The target was a DUF3850 domain-containing protein: MTIEQLNYLLRKELYAIKNHKDNIDRIKKEYFDSNYGLKEGDKIRILHEAGDEMIGFLKKVEVCEDGDLYLTIQKQNEKGDRGRGIWNMYLSSKSIKIEKCV

The starting binder was a 125-residue nanobody: QVQLVETGGGLVQAGGSLRLSCAASGRYASGLPMAWFRQAPGTEREFVALITNFGRAKYADSVKGRFVISRDNDKNMAYLQMNSLKSEDTAIYYCGAMRTFDLSGYRKAEGYDYWGQGTQVTVSS

Here is the predicted structure of the unmutated complex.
Amino acid sequence: MTIEQLNYLLRKELYAIKNHKDNIDRIKKEYFDSNYGLKEGDKIRILHEAGDEMIGFLKKVEVCEDGDLYLTIQKQNEKGDRGRGIWNMYLSSKSIKIEKCV
Amino acid sequence: QVQLVETGGGLVQAGGSLRLSCAASGRYASGLPMAWFRQAPGTEREFVALITNFGRAKYADSVKGRFVISRDNDKNMAYLQMNSLKSEDTAIYYCGAMRTFDLSGYRKAEGYDYWGQGTQVTVSS
């Protein structure tokens, strides 16, 4: 095996790994888009079982392998616009309700 | 993927104080409800205190007024300030975290997704 053959075979494998990772990201996005009716940038309300309510702007969504979400939320300020604070949290479809604000 | 590490345990005389710390690290470790449980030999893990990701605290009746739970969300830390310690507070103290707050399950060890290895607290008479 030459060094050129080695490099070719390794790049081929690295490309296949990248394609699988891209497919996983696409599958997660399709799951999120089909189940939640939400987009990054949306103003959302999250209703906790503890009786807490949080309002903020959806900044990032990560889909976990079990279908739960991990959210990054920009807190609203006193005027209801984007504030400086960031909130991270899990969202389970069983425990927390999330609503798009109008 | 979340790791919890307790520190601050030790030996203390009755009436004394200790402060336990729990550091959460790893992927998706920010914003978790966090709790303290304790276990004496021959018993099951007993709920001590919980703090929600919004800062709401819940306590077992046996520690109300003596223990204070708090958190630092920027550092992913939870703290248990234990005052007026009694010999019956002797136990291994475990930090637990749940992915989402569960009002019906937060007092039960089975409701928690992540656990630390524990830190020993010993209260001498």

Residues were numbered sequentially along each chain, not by an antibody scheme. The site comprised target strand residues, including His48, Asp52, Glu62, Asp68, Tyr70 and Trp87 to Tyr90, and loop residues Glu49, Ala50, Asp66 and Ser92 to Ser95. The nanobody met it through its three binding loops, CDR1, CDR2 and CDR3. All structures and effects on binding were computed, reflecting how a structure prediction model judged the interface, and none was measured. Each variant was made from and compared with the incumbent, the best design so far, initially the starting binder.

## Variant 1

Ser30 to Thr and Leu32 to Phe in CDR1, with Phe54 to Leu in CDR2, were predicted to be damaging. Ser30 had hydrogen-bonded through the backbone to target Tyr70, Leu32 had rested on target Tyr90, and Phe54 had lain against target His48, Asp52, Met54 and Trp87. The variant could not be placed reliably, leaving the cause unresolved.

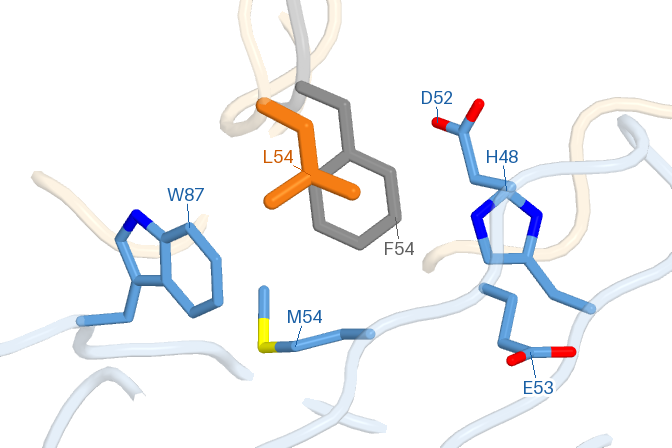
Binder Phe54 to Leu (old side chain gray, new orange), with target His48, Asp52, Met54 and Trp87 in blue. Here and below, any dashes link polar atoms that lie close in one sampled model; the text follows the consensus of the predictions, so the two can differ.

## Variant 2

With Tyr28 to Gly in CDR1 and Asn53 to Thr in CDR2, the binder was less likely to bind, by the model. Tyr28 had hydrogen-bonded to target Glu62 and packed against Tyr70 and Tyr90, whereas Asn53 only grazed the target. No dependable complex emerged, possibly because glycine offered no side chain for those contacts.

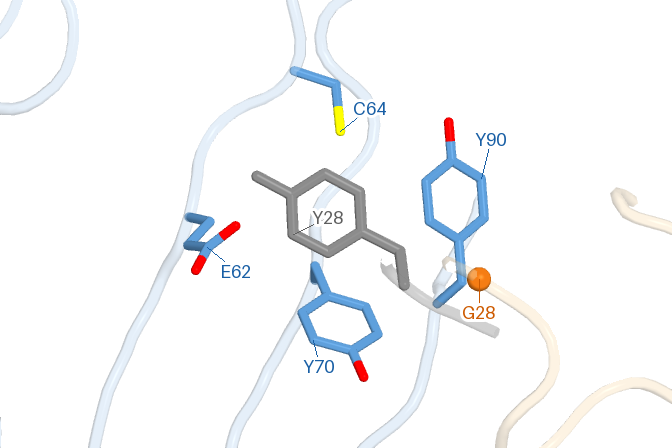
Binder Tyr28 to Gly, near target Glu62, Tyr70 and Tyr90.

## Variant 3

Tyr28 to Asp, with Thr52 to Ile in CDR2, was predicted to be damaging. Binder Thr52 had made little contact. The binding geometry became uncertain, but a carboxylate beside target Glu62 would be expected to repel it.

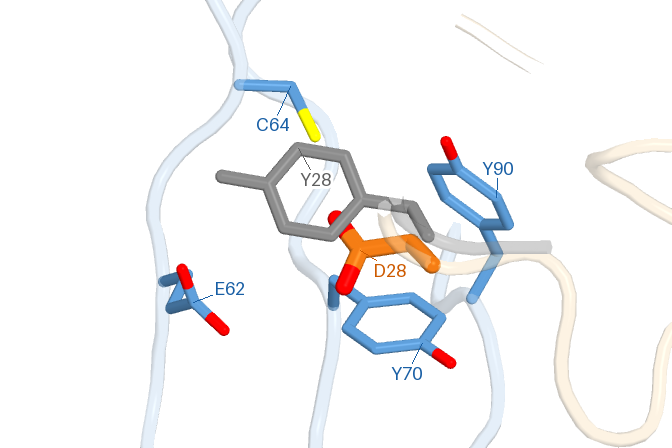
Binder Tyr28 to Asp, overlaid on the earlier pose, near target Glu62 and Tyr70.

## Variant 4

Gly31 to His in CDR1 and Phe54 to Met lowered the modelled likelihood of binding, and left no trustworthy pose. Gly31 had sat lightly against target Asn88 and Met89. Histidine may have crowded that strand, or flexible methionine may have replaced the flat ring poorly.

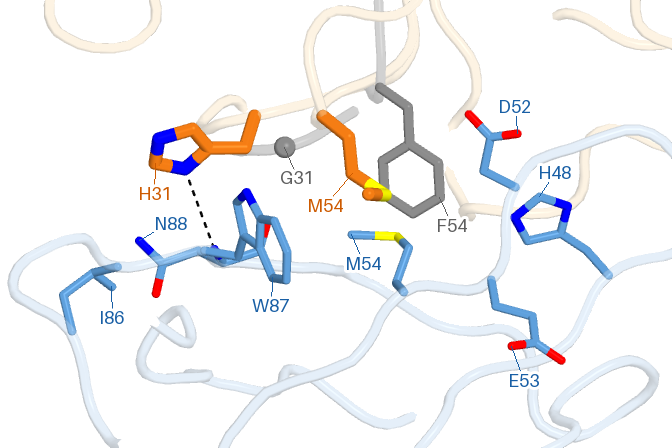
Binder Phe54 to Met and Gly31 to His, near target His48, Trp87 and Asn88.

## Variant 5

Three CDR3 edits, Arg99 to His, Thr100 to Gly and Tyr114 to Val, were together predicted to be damaging. Arg99 had formed salt bridges with target Asp66 and Asp68, Thr100 had contacted target Tyr90, Ser92 and Ile96, and Tyr114 had no stable partner. The new pose was unreliable, although shorter, mostly neutral histidine seemed ill suited to the aspartates.

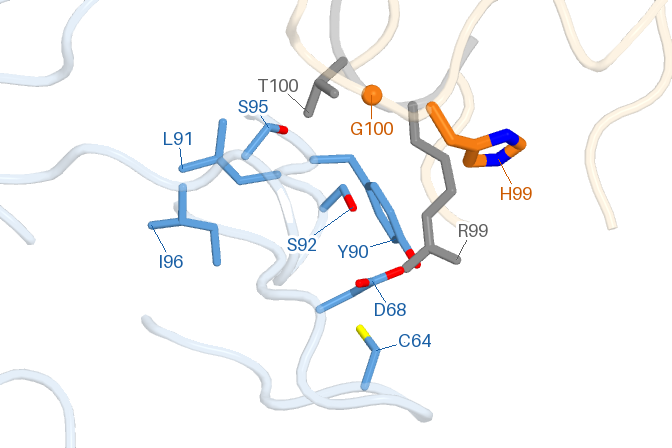
Binder Thr100 to Gly and Arg99 to His, near target Asp68, Tyr90 and Ser92.

## Variant 6

Arg56 to Lys in CDR2 and Leu103 to Ser in CDR3 were predicted to be tolerated, without displacing the incumbent. Lysine kept the hydrogen bond to the backbone of target Ala50 but lost arginine's packing and its salt bridge with target Asp52. Serine retained a backbone hydrogen bond to target Glu49 and added further bonding and packing there, perhaps compensating.

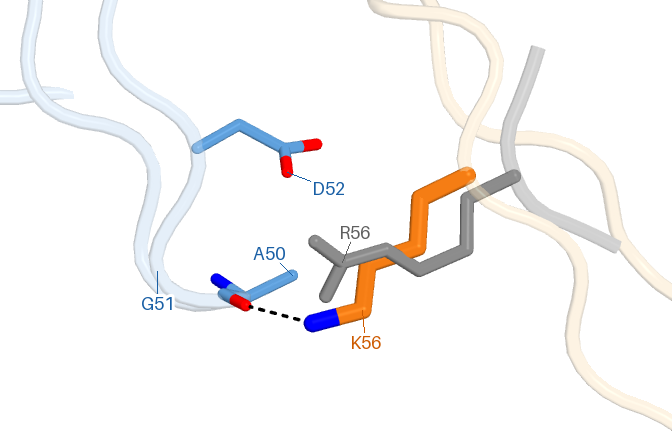
Binder Arg56 to Lys, near target Ala50 and Asp52.

## Variant 7

Tyr28 to Arg and Asn53 to Gln left the modelled likelihood of binding about the same, and the incumbent stood. Arginine replaced tyrosine's hydrogen bond to target Glu62 with a salt bridge and lay along target Cys64, Tyr70 and Tyr90, but approached the like charge of target Lys28. Binder Gln53 remained peripheral.

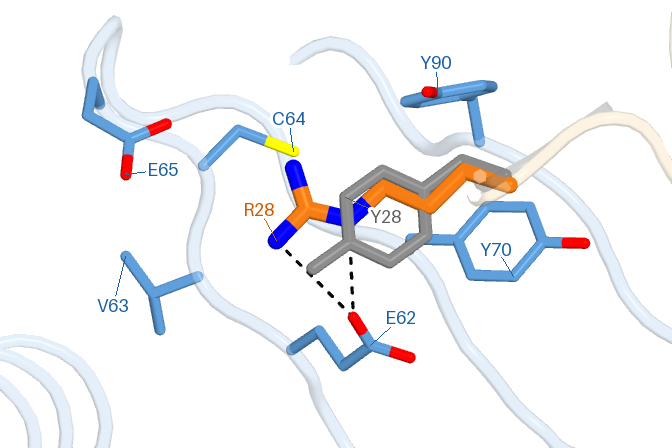
Binder Tyr28 to Arg, near target Glu62, Cys64, Tyr70 and Tyr90.

## Variant 8

Tyr28 to Arg, with Thr100 to Gly and Phe101 to Tyr in CDR3, was predicted to be advantageous and became the incumbent. Arg28 again paired with target Glu62, while Gly100 gave up threonine's packing. Where Phe101 had rested on target His48 and Ala50, Tyr101 stayed against His48 and gained backbone hydrogen bonds to His48 and Ser95. Glycine may have let the loop settle differently, but no edit was isolated.

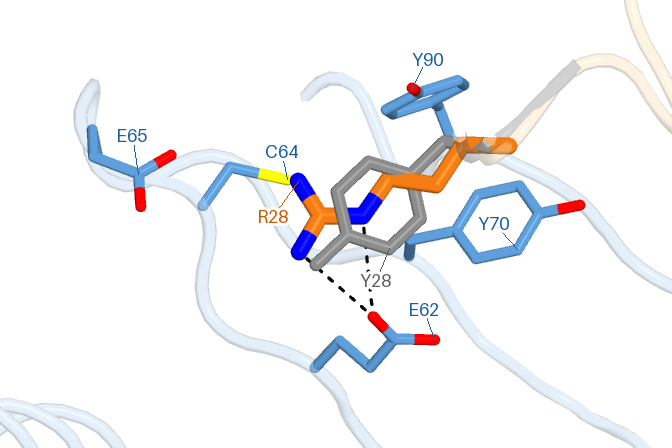
Binder Tyr28 to Arg, near target Glu62, Glu65, Tyr70 and Tyr90.

## Variant 9

Ala29 to Val in CDR1, Tyr101 to Phe and Leu103 to Ser made the binder less likely to bind, by the model. Position 29 still only brushed target Tyr70. Phe101 kept packing on target His48 but lost the backbone hydrogen bond to it, while gaining one to Ser93. Ser103 traded leucine's packing against target Glu49 and Ala50 for a hydrogen bond to Glu49. Binder Arg27 also lost a salt bridge with target Glu62.

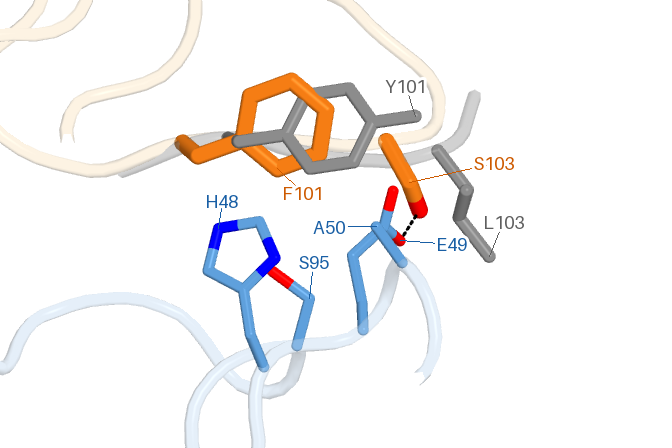
Binder Tyr101 to Phe and Leu103 to Ser, near target His48, Glu49 and Ala50.

## Variant 10

Gly31 to His with Phe54 to Val was predicted to be severely damaging, and the model found no convincing placement. Valine was probably too small to reproduce the ring's contact with target His48 and Asp52, though added bulk at binder position 31 could also have been responsible.

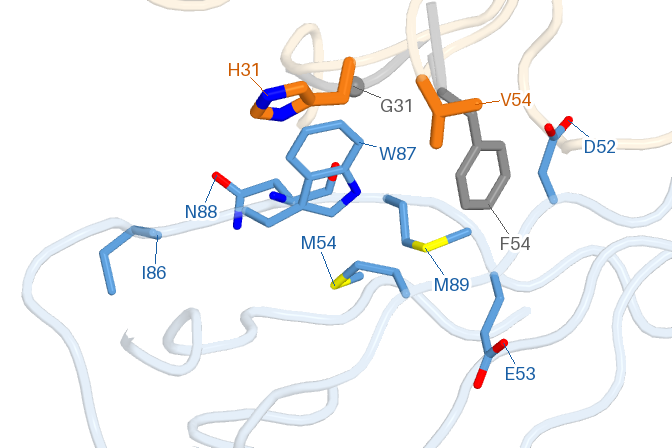
Binder Phe54 to Val and Gly31 to His, overlaid on the earlier pose, near target Asp52, Trp87 and Asn88.

## Variant 11

Lys58 to Tyr in CDR2 and Asp102 to Glu in CDR3 made binding more likely, by the model, and were carried forward. Tyr58 brushed target Ala50, where lysine had lacked a steady contact. Asp102 had sat near the like charge of target Glu49, and the longer glutamate may have eased that repulsion, lightly touching Glu49 and Ser93 to Ser95. Binder Tyr101 gained a hydrogen bond to target His48.

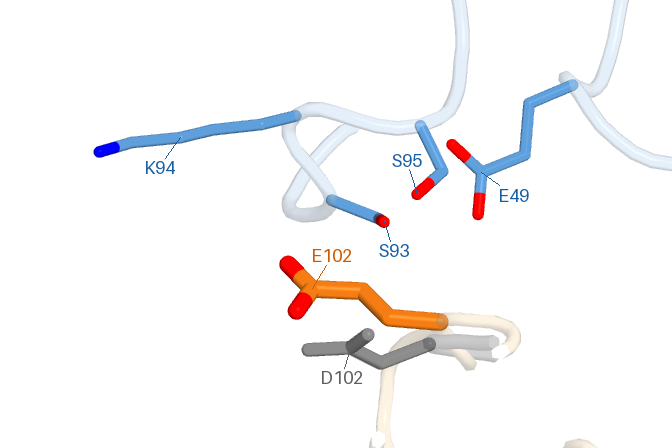
Binder Asp102 to Glu, near target Glu49, Ser93, Lys94 and Ser95.

## Variant 12

After Arg28 to Phe and Gly31 to Thr, the binder was far less likely to bind, by the model, and lacked a credible pose. Phenylalanine could supply neither arginine's salt bridges with target Glu62 and Glu65 nor the original tyrosine's hydrogen bond. Threonine may also have crowded target Asn88.

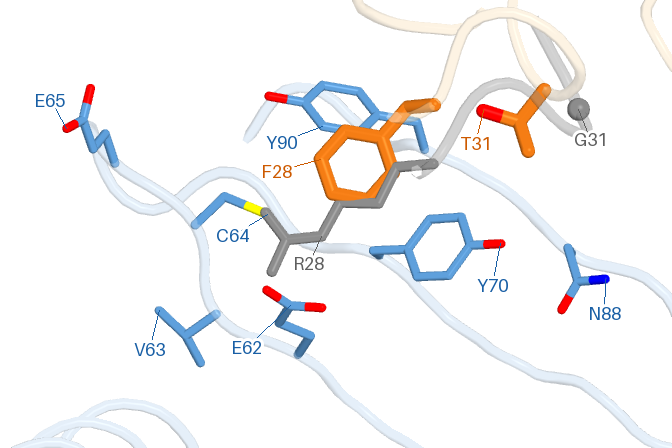
Binder Arg28 to Phe and Gly31 to Thr, near target Glu62, Glu65 and Asn88.

## Variant 13

Ala29 to Ser and Pro33 to Asp, both in CDR1, were predicted to be advantageous, giving a new incumbent. Direct contacts did not explain this: position 29 still just grazed target Tyr70, and position 33 had no steady partner. Elsewhere, binder Asn53 gained a hydrogen bond to the backbone of target Asn88 and Arg56 gained packing, while Arg28, Tyr101 and Leu103 each lost some contact, suggesting a shift in the loops.

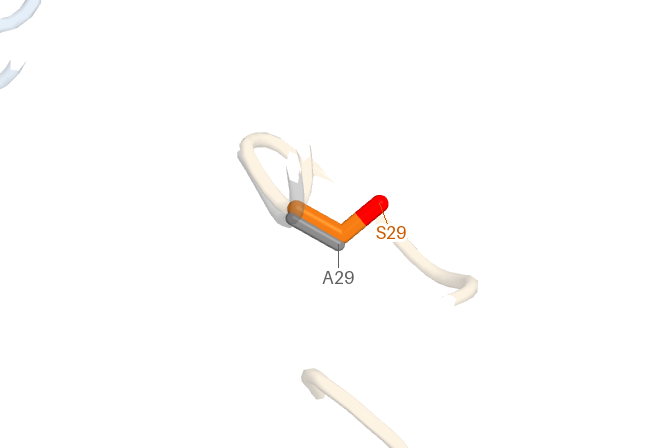
Binder Ala29 to Ser, with no target residue close enough to draw.

## Variant 14

Phe54 to Ile with Tyr114 to Ala was predicted to be strongly damaging. Phenylalanine had spanned target Ile46, His48, Asp52, Glu53 and Trp87, whereas isoleucine reached only Asp52 and Met54. Neighbouring binder Asn53 lost its hold on target Trp87 and Asn88. Tyr114 had only skimmed target Tyr90, so the missing ring at position 54 seemed the likelier cause.

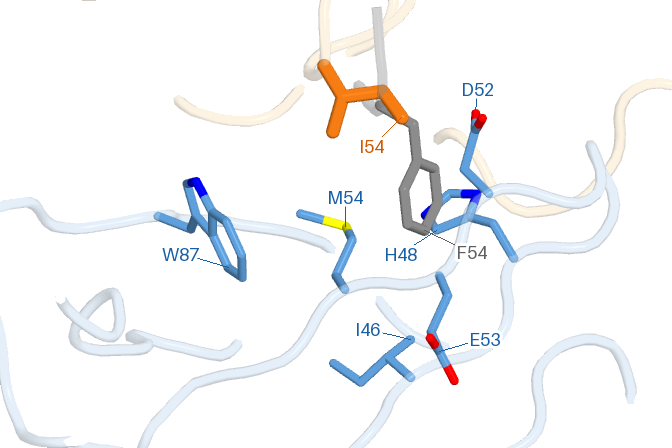
Binder Phe54 to Ile, near target Ile46, His48, Asp52 and Trp87.

## Variant 15

Arg56 to Lys and Glu102 to Ser were predicted to be tolerated but were not retained. Lysine kept only light contact with target Ala50 and Asp52, and serine lost glutamate's hydrogen bond to the backbone of target Lys94. Binder Leu103 regained a backbone hydrogen bond to target Glu49. The lost contacts were apparently dispensable or offset.

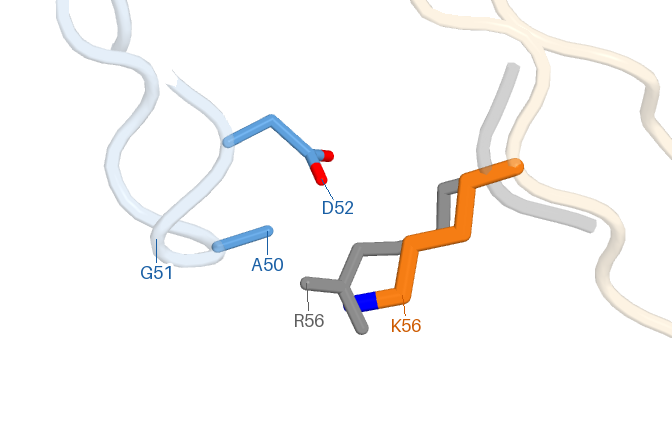
Binder Arg56 to Lys, near target Ala50, Gly51 and Asp52.

## Variant 16

Arg99 to Leu and Tyr114 to Leu reduced the modelled likelihood of binding. Leu99 still lay against target Tyr90 but could not form the salt bridges with Asp66 and Asp68, a plausible reason for the decline. Position 114 lost only a faint contact.

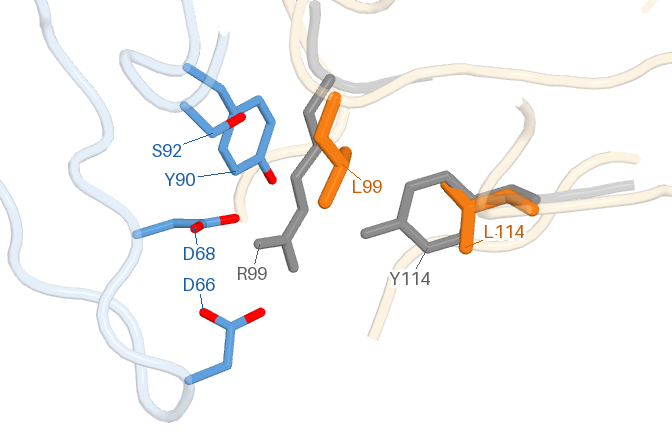
Binder Arg99 to Leu and Tyr114 to Leu, near target Asp66, Asp68 and Tyr90.

## Variant 17

Tyr101 to Phe and Glu102 to Asp, both reversions, were predicted to be highly damaging. Phe101 still packed against target His48, but its backbone hydrogen bonding moved from His48 and Ser93 to Ser95. The shorter Asp102 no longer bonded to the backbone of target Lys94. Binder Asn53 and Arg56 also lost hydrogen bonds, so the disturbance appeared to reach CDR2.

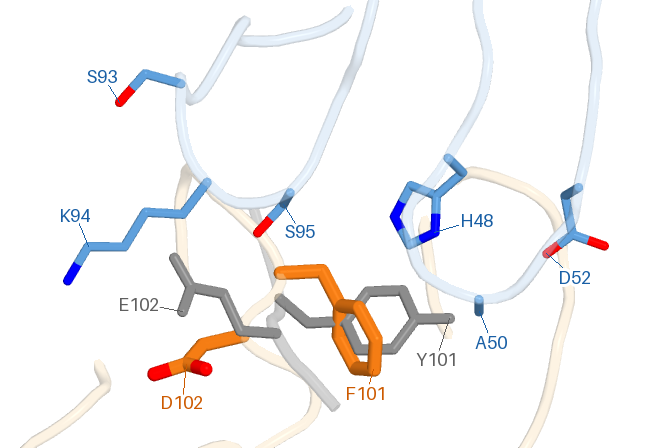
Binder Tyr101 to Phe and Glu102 to Asp, near target His48, Ser93 and Lys94.

## Variant 18

With Gly31 to Thr and Tyr101 to Trp, binding was much less likely, by the model, and no reliable complex was obtained. Both edits added bulk, beside target Asn88 and His48 respectively, and either might have been too large.

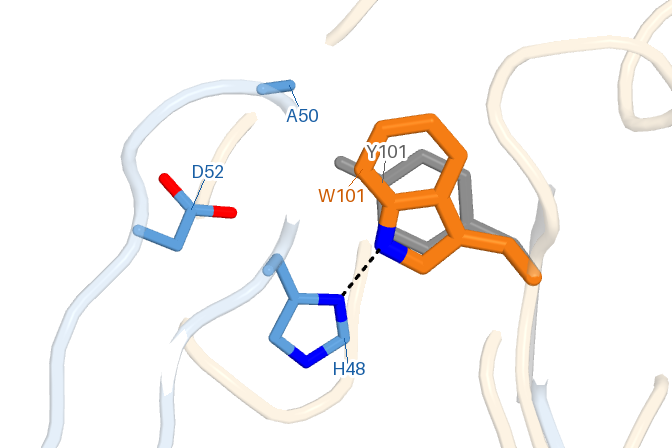
Binder Tyr101 to Trp, near target His48, Ala50 and Asp52.

## Variant 19

Ser30 to Gly with Arg99 to Leu was predicted to be very damaging. Gly30 kept the backbone hydrogen bond to target Tyr70 but lost serine's packing against Asn88. Leu99 again forfeited the salt bridges with target Asp66 and Asp68, and binder Glu102 let go of target Lys94. The larger decline than in variant 16 hinted that Ser30 also contributed.

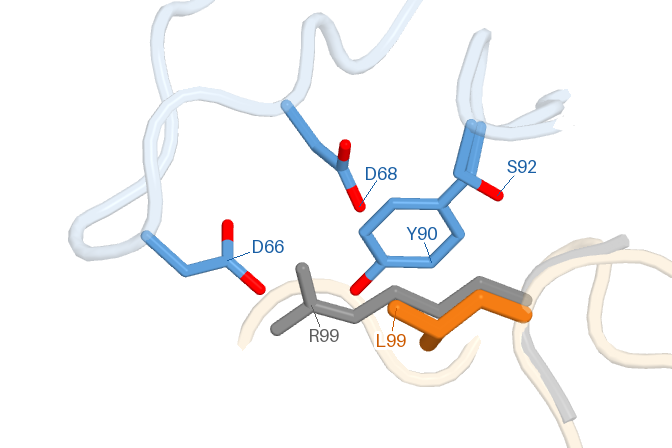
Binder Arg99 to Leu, near target Asp66, Asp68 and Tyr90.

## Final design

The best design was variant 13: QVQLVETGGGLVQAGGSLRLSCAASGRRSSGLDMAWFRQAPGTEREFVALITNFGRAYYADSVKGRFVISRDNDKNMAYLQMNSLKSEDTAIYYCGAMRGYELSGYRKAEGYDYWGQGTQVTVSS

It carried Tyr28 to Arg, Ala29 to Ser, Pro33 to Asp, Lys58 to Tyr, Thr100 to Gly, Phe101 to Tyr and Asp102 to Glu. By the model, it was far more likely to bind than the starting binder, and its interface was confidently predicted.

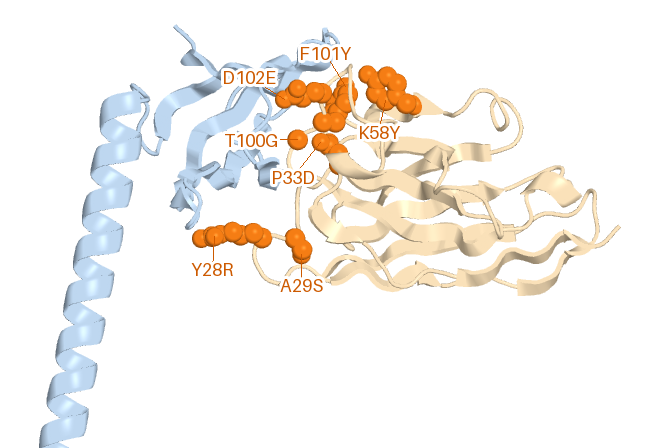
The final complex, with the target pale blue, the binder pale orange and side chains differing from the start as orange spheres.

Because edits always came in groups, preferences at single positions remained inferences. The predictions favored a binder that met the target's acidic patches with long polar side chains: Arg99 against target Asp66 and Asp68, and Arg28, or otherwise tyrosine, against target Glu62 and Tyr70. They also favored rings beside target His48, namely binder Phe54, which extended to Trp87, and Tyr101. Binder Ser30 and Asn53 supplied hydrogen bonds to target Tyr70, Trp87 and Asn88, while Leu32 and Leu103 added packing. Binder position 56 accepted lysine, and position 102 suited glutamate or serine.

The model disfavored variants with an aliphatic residue at binder position 54, histidine or leucine at 99, glycine, aspartate or phenylalanine at 28, tryptophan or a return to phenylalanine at 101, or histidine or threonine in place of Gly31.